The target is a Cupin 2 conserved barrel domain-containing protein from Phytohabitans.

Target sequence: MTRKDELAQRNLYQELIALRDQQRARRDDQIRVVKFGDLPWETNPQGVVRWYLHPALDDVAISALMFLVQEVPPGSRTGKQRVQGGQLVYIWRGRGHSEIDGAVHHWETGDLINLPLVAEGVVVQHFNDDPKEAARLVCAEPNYVHSLGVDMGSGFVQIEDAPEYVARKP

Starting minibinder: HSFFEDLERESNKISREAMKQVKEIKKKGLSEENKQKAIITILLAAAEQMATAAQLLQKYYGR

Modelled complex:
């Protein structure tokens, strides 16, 4: 059976309407308030994270966004990633620095890091320079995966895993 | 113009405006809690605008 024959068996307009209706139904049935205490800590290659919005969380009102809180323990660091950007990182609490393509940028509570969209990507890693207090970073970015595909602004490459993740590996 | 060049331009325009808005919020005599709430709102709005721009450009370029 050819691809033409398979497509002839479908009604893509109806499938488009179904996708729209599915998306609408998820919005109508979604959680309106996300409380911090209801979210698990996740240890992943970037470190210790709580996700507020994630494309796989279809019970949340906005699936087009990713929104997370990154905790960086005293004297620790995040993983290192190459990302194409479109990220805004607000320093909720703490002091430290970020390495962005090898350049060091110091930050403290109240600072905003803009990781602009760049086709080649930038290599980014955040460091907590406080030996006693955790740093808390609030990260917002668009979910480009549905709109652009992996290589059009939603792509990332994990270069180095965070210490907290490495410590948990078998 | 290419798809990615247009997206870069629109995305970076949105992020620059968000940075400006955060700077304005920090100047206000708001409580720390209200300031943080406003900043989070600005960040989410910027990300949503970027996602919308990507979707519109994807449609425009026939992707």
């Amino acid at each position: 059976m050819t691809r033409k024959d398979e497509l002839a068996q479908r009604n893509l307009y109806q499938e488009l309407i179904a996708l729209r209706d599915q998306q609408r139904a998820r919005r109508d049935d979604q959680i309106r308030v996300v409380k911090f205490g209801d979210l698990p800590w996740e240890t992943n290659p970037q470190g210790v994270v709580r996700w507020y919005l994630h494309p796989a969380l279809d019970d949340v009102a906005i699936s087009a966004l990713m929104f997370l809180v990154q905790e960086v323990p005293p004297g620790s660091r995040t993983g290192k990633q190459r990302v194409q950007g479109g990220q805004l990182v607000y320093i909720w609490r703490g002091r430290g620095h970020s390495e962005i393509d090898g350049a060091v940028h110091h930050w403290e509570t109240g600072d905003l890091i803009n990781l602009p969209l760049v086709a080649e990507g930038v290599v980014v890693q955040h460091f907590n320079d406080d030996p006693k207090e955790a740093a808390r970073l609030v990260c917002a970015e668009p979910n480009y995966v549905h709109s652009l595909g992996v290589d059009m602004g939603s792509g990332f490459v994990q270069i180095e895993d965070a210490p907290e993740y490495v410590a948990r590996k078998p | 113009h290419s798809f990615f060049e247009d997206l870069e331009r629109e995305s970076n325009k949105i992020s620059r405006e968000a940075m400006k808005q955060v700077k304005e919020i920090k100047k206000k005599g708001l409580s720390e809690e209200n300031k943080q709430k406003a900043i989070i709102t600005i960040l989410l709005a910027a990300a949503e605008q970027m996602a919308t721009a990507a979707q519109l450009l994807q449609k425009y370029y026939g992707r």

Every structure here, and every gain, loss or tie, is a computed estimate rather than a measurement.

## E8->D

Binder E8, in helix 1, rests against target L117 and hydrogen bonds to the backbone of A119. Does E8->D, with the same charge on a shorter arm, do the same job?

Predicted binding is weaker, and the parent sequence stays. The mutant cannot be placed reliably, so we can only guess that aspartate falls short of the target loop.

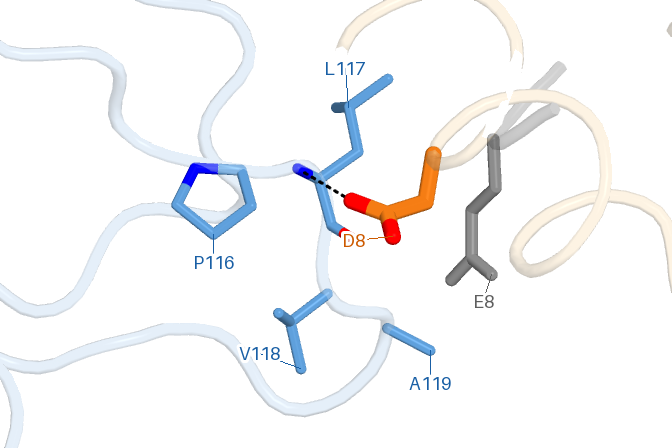
E8->D near target P116, L117, V118 and A119, with the old side chain gray, the new one orange and target residues blue. These views use one predicted model apiece and draw its polar contacts as dashes; the discussion ignores those that don't recur across predictions.

## A54->N

In helix 2, binder A54 touches target Y144 and L148. What happens when A54->N puts a polar amide there?

The predicted effect is strongly positive, and this mutant becomes the parent sequence. N54 keeps Y144, gives up L148 and hydrogen bonds to target S147, whose hydroxyl probably suits an amide. Elsewhere, binder K26 gains a salt bridge to target D111, though binder E8 loses its hydrogen bond.

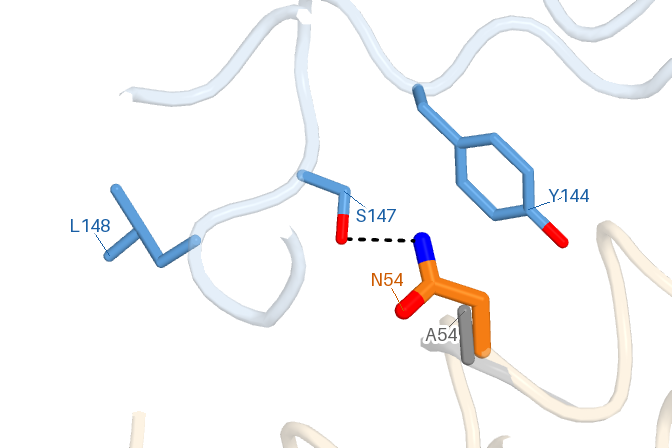
A54->N beside target Y144, S147 and L148.

## S11->H

Binder S11 lies against target L117. How does a ring fare at this spot in helix 1, with S11->H?

The mutant is a poorer predicted binder and is set aside. H11 adds contact with target Y144, but neighboring binder N12 loses both target P116 and its hydrogen bond to the L117 backbone. The ring may push the helix off that loop.

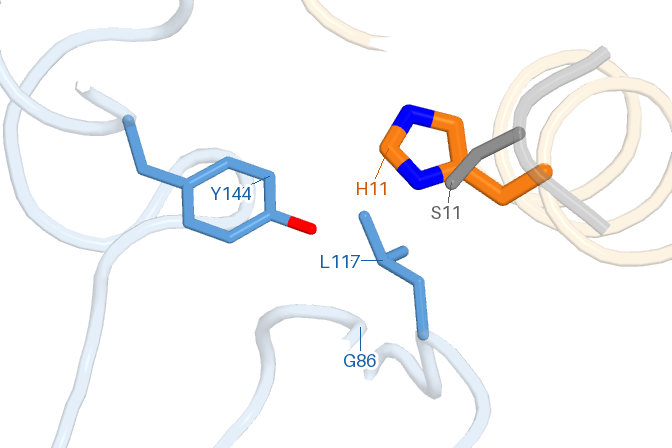
S11->H with target G86, L117 and Y144.

## A47->E

Binder A47 in helix 2 faces target A140 and E141. What do you expect from A47->E?

The mutation is computed to be unfavorable, so alanine stays. E47 keeps those contacts and hydrogen bonds to the backbone of target L88, while binder I40 and L43 lose hydrophobic contacts. Fitting a longer, charged side chain into a tight spot likely costs more than the bond repays.

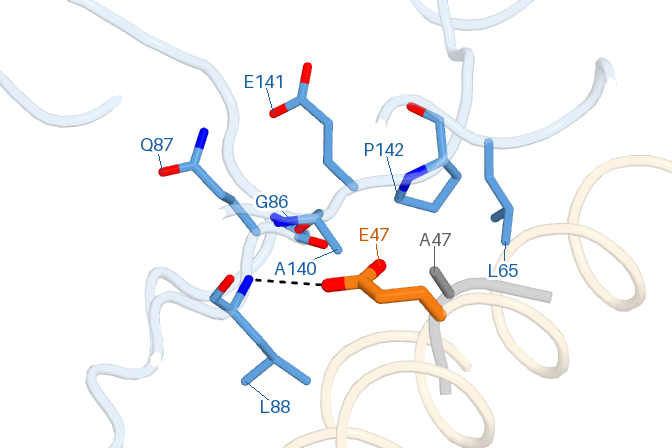
A47->E among target L65, L88, A140, E141 and P142.

## M19->Y

Binder M19, in helix 1, lies across target L112 and N114. Does the aromatic ring of M19->Y suit this surface?

By the model, the mutant is less likely to bind, and we keep methionine. Y19 touches only L112, and binder Q36 loses target Y90. A broad, rigid ring may settle here less easily than an aliphatic chain.

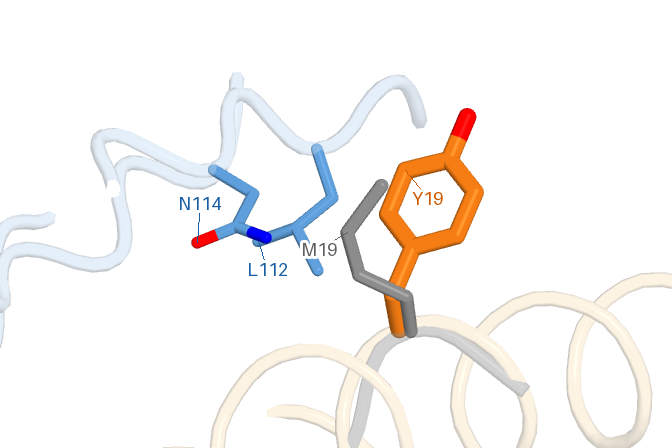
M19->Y next to target L112 and N114.

## A47->Y

Return to binder A47, against target A140 and E141. Does the uncharged ring of A47->Y behave differently from glutamate?

Predicted binding is much weaker, and the mutation is dropped. No dependable bound structure emerges. With both larger residues losing ground, the simplest inference is that there is little room here.

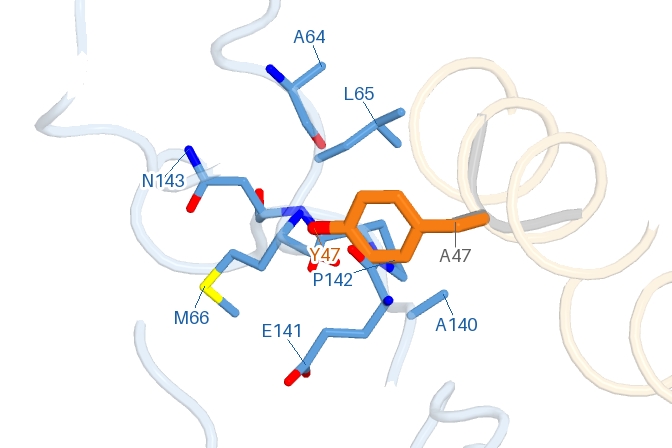
A47->Y laid onto the parent's pose, near target L65, A140, E141 and P142.

## L44->S

Binder L44 in helix 2 leans on target F67. What follows when L44->S makes it small and polar?

The predicted effect is strongly negative, so leucine remains. The model finds no convincing pose to inspect. Serine presumably cannot cover the phenyl ring, and it also favors a helix less than leucine does.

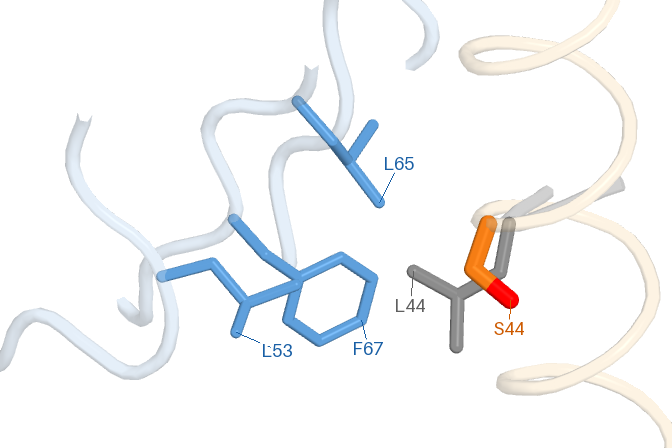
L44->S near target L53, L65 and F67.

## V22->I

Binder V22, in helix 1, meets target L112. How much does the single added carbon of V22->I matter?

This is a far poorer predicted binder, and it goes no further. I22 loses L112 and only grazes target Y90. Binder L43 also loses L112, and binder K26 loses its salt bridge to target D111. The fit around L112 seems sensitive to shape.

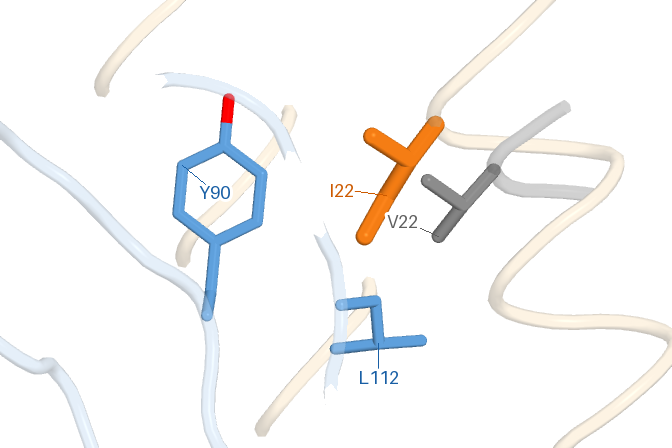
V22->I with target Y90 and L112.

## L43->Q

Binder L43 in helix 2 sits against target L88 and L112. What does L43->Q do between two leucines?

Predicted binding is about the same, and the parent sequence stands. Q43 keeps both contacts, adds target A140, and hydrogen bonds to the backbone of target L88 and V138. Those bonds may just repay the cost of burying an amide.

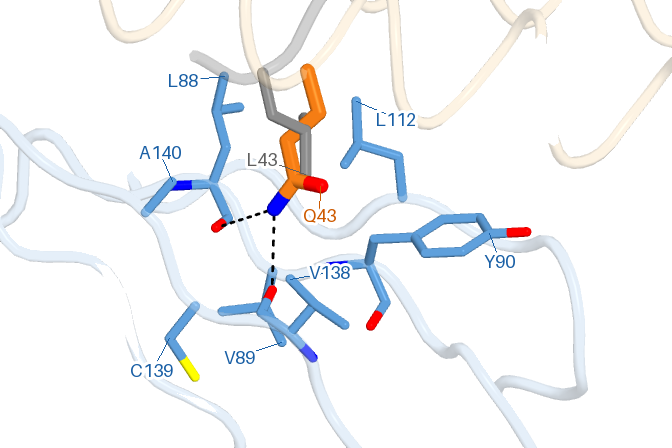
L43->Q among target L88, L112, V138 and A140.

## F4->M

Near the start of helix 1, binder F4 touches target L117, V118 and A119. What comes of trading its ring for a flexible chain, F4->M?

The mutation is computed to be highly favorable and joins A54->N in the parent sequence. M4 contacts target A119 and M152, and the binder shifts. Its E8 regains the hydrogen bond to A119, its V22 reaches target Y90, and its K26 pairs with target E108. Methionine's flexibility may allow the whole binder to seat better.

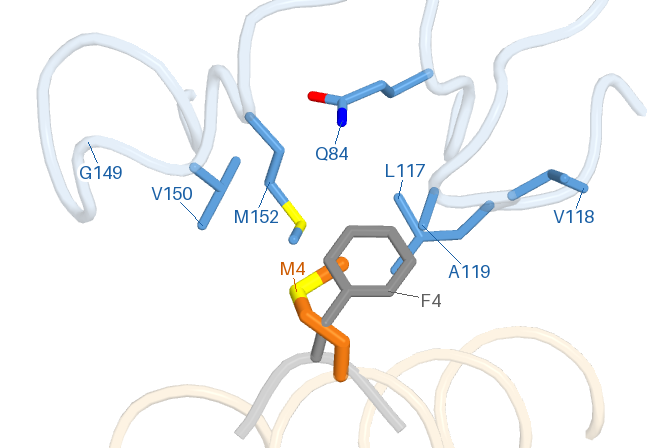
F4->M near target L117, V118, A119 and M152.

## I39->R

In the shifted pose, binder I39 of helix 2 nestles among target F67, Y90, W92 and V138. How does I39->R fare in that company?

The mutant is much less likely to bind, by the model, and is discarded. R39 touches only target Y90 and G110, the binder moves, and its K26 parts from target E108. A charged side chain probably cannot replace isoleucine in this hydrophobic cluster.

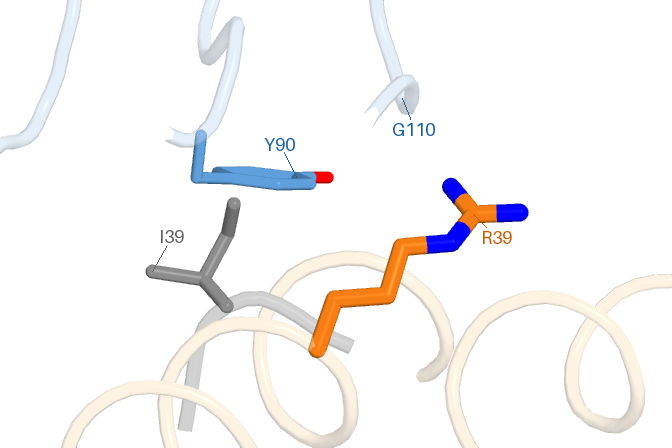
I39->R with target Y90 and G110, the old binder laid onto the new pose.

## L43->F

Binder L43 now touches just target F67. What does a larger hydrophobic residue bring, with L43->F?

Predicted binding becomes far weaker, so leucine stays. F43 reaches target F67, L88, Y90, L112, V138 and A140, but the binder shifts, breaking its V22 contact with Y90 and its K26 salt bridge to target E108. Since the slimmer glutamine is tolerated in the earlier pose, bulk is the likely trouble.

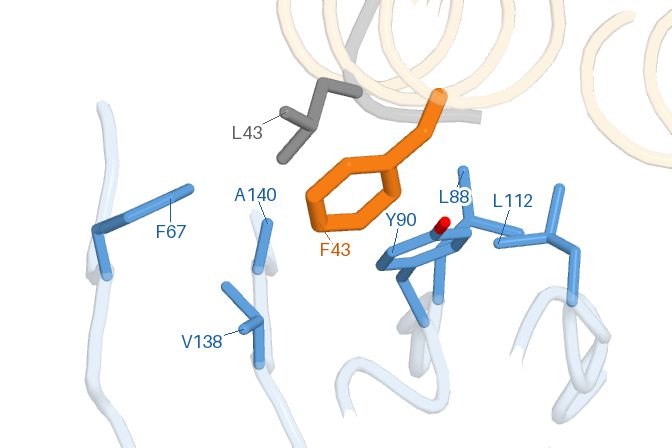
L43->F among target F67, L88, Y90, L112, V138 and A140, the old binder laid onto the new pose.

## K35->E

Binder K35, early in helix 2, lies along target Y90 and W92 and hydrogen bonds to the W92 backbone. What if K35->E reverses its charge?

The mutation is computed to be very unfavorable and is not kept. E35 still touches W92 and hydrogen bonds to it, but loses Y90 and the backbone bond. Lysine's long chain and amino tip probably fit these aromatic residues better.

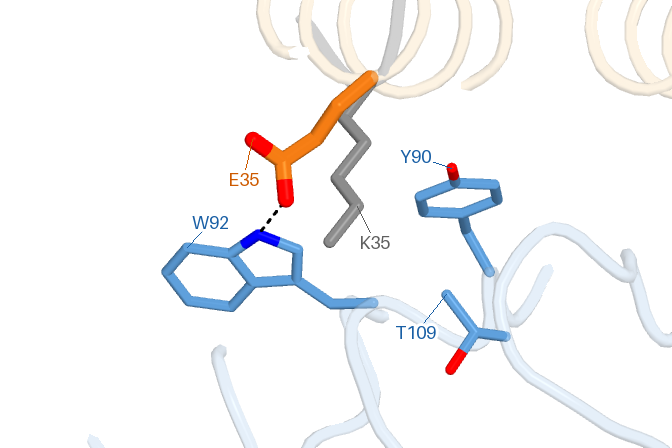
K35->E beside target Y90, W92 and T109.

## M19->L

Binder M19 still spans target L112 and N114. Will M19->L differ from the tyrosine mutant?

The predicted effect is neutral, and the parent sequence is unchanged. Like tyrosine, leucine keeps only L112. Losing N114 therefore seems affordable, which points to the ring as tyrosine's problem, although the two parents differ.

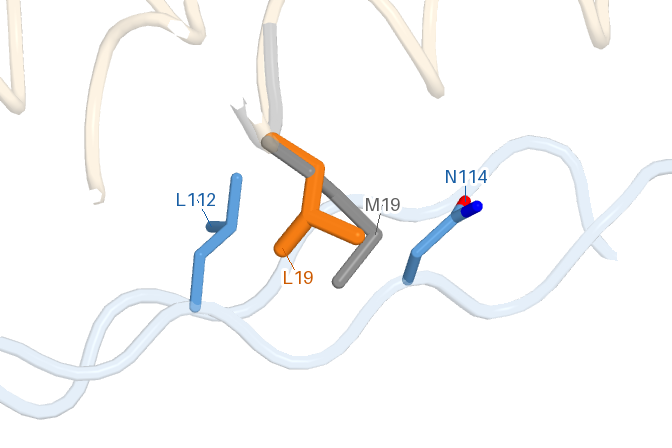
M19->L next to target L112 and N114.

## A51->V

Binder A51 in helix 2 has no lasting contact with the target. What does the extra bulk of A51->V do?

The result is a much poorer predicted binder, and alanine is retained. V51 reaches target A64 and P142, but the pose moves, and binder V22, K26 and L30 lose target Y90, E108 and T109, respectively. Valine may act as a wedge, and its branching also suits helices poorly.

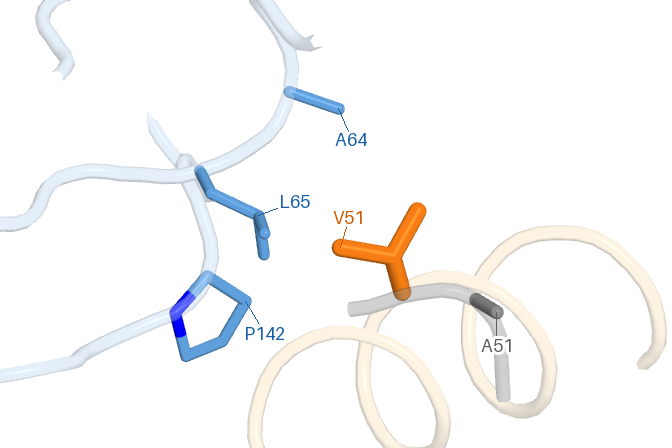
A51->V near target A64, L65 and P142, the old binder laid onto the new pose.

## Q36->D

Binder Q36 in helix 2 only brushes target W92. Does Q36->D make a difference?

By the model, the mutant is about as likely to bind as the parent sequence, which we keep. D36 makes no persistent target contact. This position probably points mostly into solvent, where a charge costs little.

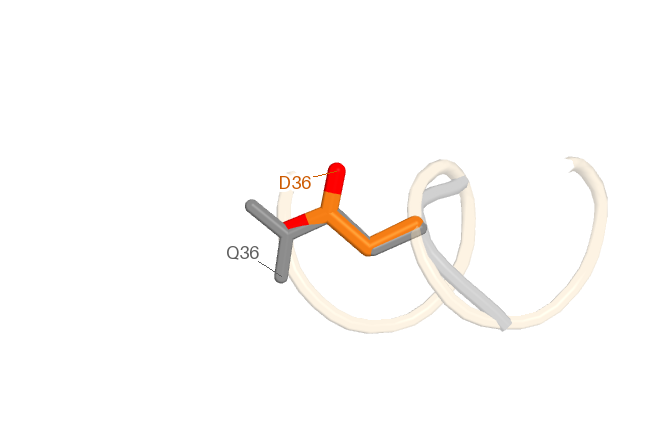
Q36->D, with no target residue close enough to be drawn.

## S15->G

Binder S15, in helix 1, hydrogen bonds to target N114. What happens when S15->G removes the side chain?

Predicted binding hardly changes, and serine stays. G15 sits at the edge of contact with target L88 and N114. The hydrogen bond seems to add little, perhaps because water can satisfy both partners.

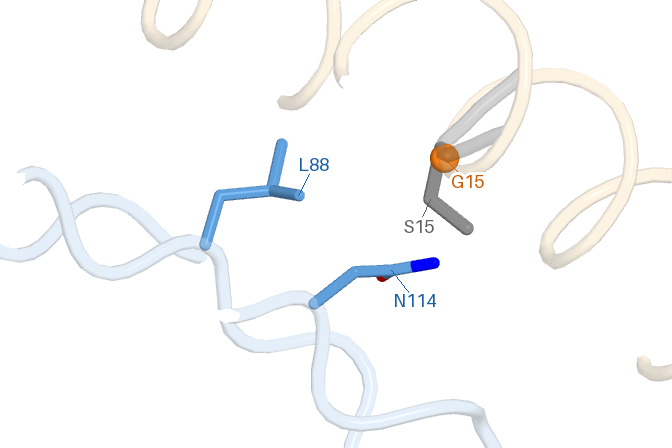
S15->G with target L88 and N114.

## K35->V

Binder K35 covers target Y90 and W92 and bonds to the W92 backbone. How does the uncharged K35->V compare?

The predicted effect is negative, so lysine remains. V35 touches W92 alone. Both replacements lose Y90 and the backbone bond, suggesting that lysine's reach matters, with glutamate's negative charge perhaps an added penalty.

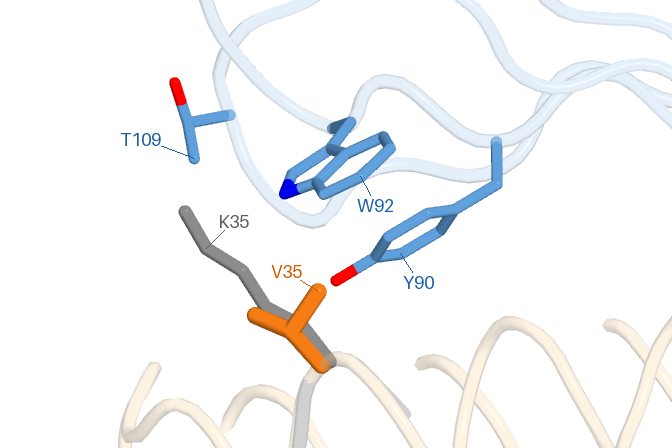
K35->V beside target Y90, W92 and T109.

## What the predictions favor

The best design carries F4->M/A54->N, and its predicted binding is much stronger than that of the starting minibinder.

Final sequence: HSFMEDLERESNKISREAMKQVKEIKKKGLSEENKQKAIITILLAAAEQMATANQLLQKYYGR

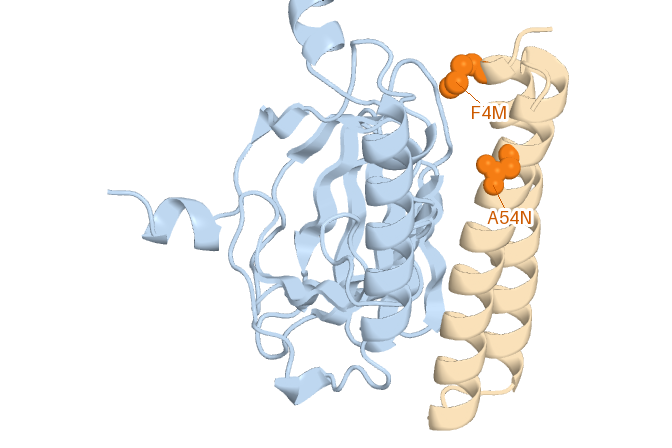
The final complex, with the target pale blue, the binder pale orange and the changed side chains as orange spheres.

So what does this target want? Along helix 1, the predictions favor flexible methionine at binder position 4, glutamate at 8 and a small residue at 11, all facing the target's L117 to A119 loop, with binder N12 bonding to its backbone. Target L112 is best met by methionine or leucine at 19 and valine at 22. Binder K26 pairs with target E108 and D111 in the final model, though it is never mutated.

Along helix 2, they favor long lysine at 35 and hydrophobic isoleucine at 39, against target Y90 and W92. Position 43 takes leucine, or glutamine in the earlier pose, while leucine is preferred at 44 and alanine at 47 and 51. Asparagine is favored at 54, although its bond to target S147 is absent from the final pose, so the reason remains uncertain. Positions 15 and 36 tolerate the changes tried.

Avoid shortening binder residues 8, 35 or 44, putting a charge at 39, or adding bulk at 11, 19, 22, 43, 47 or 51. In these models, extra contacts at one position often come at the expense of the fit elsewhere.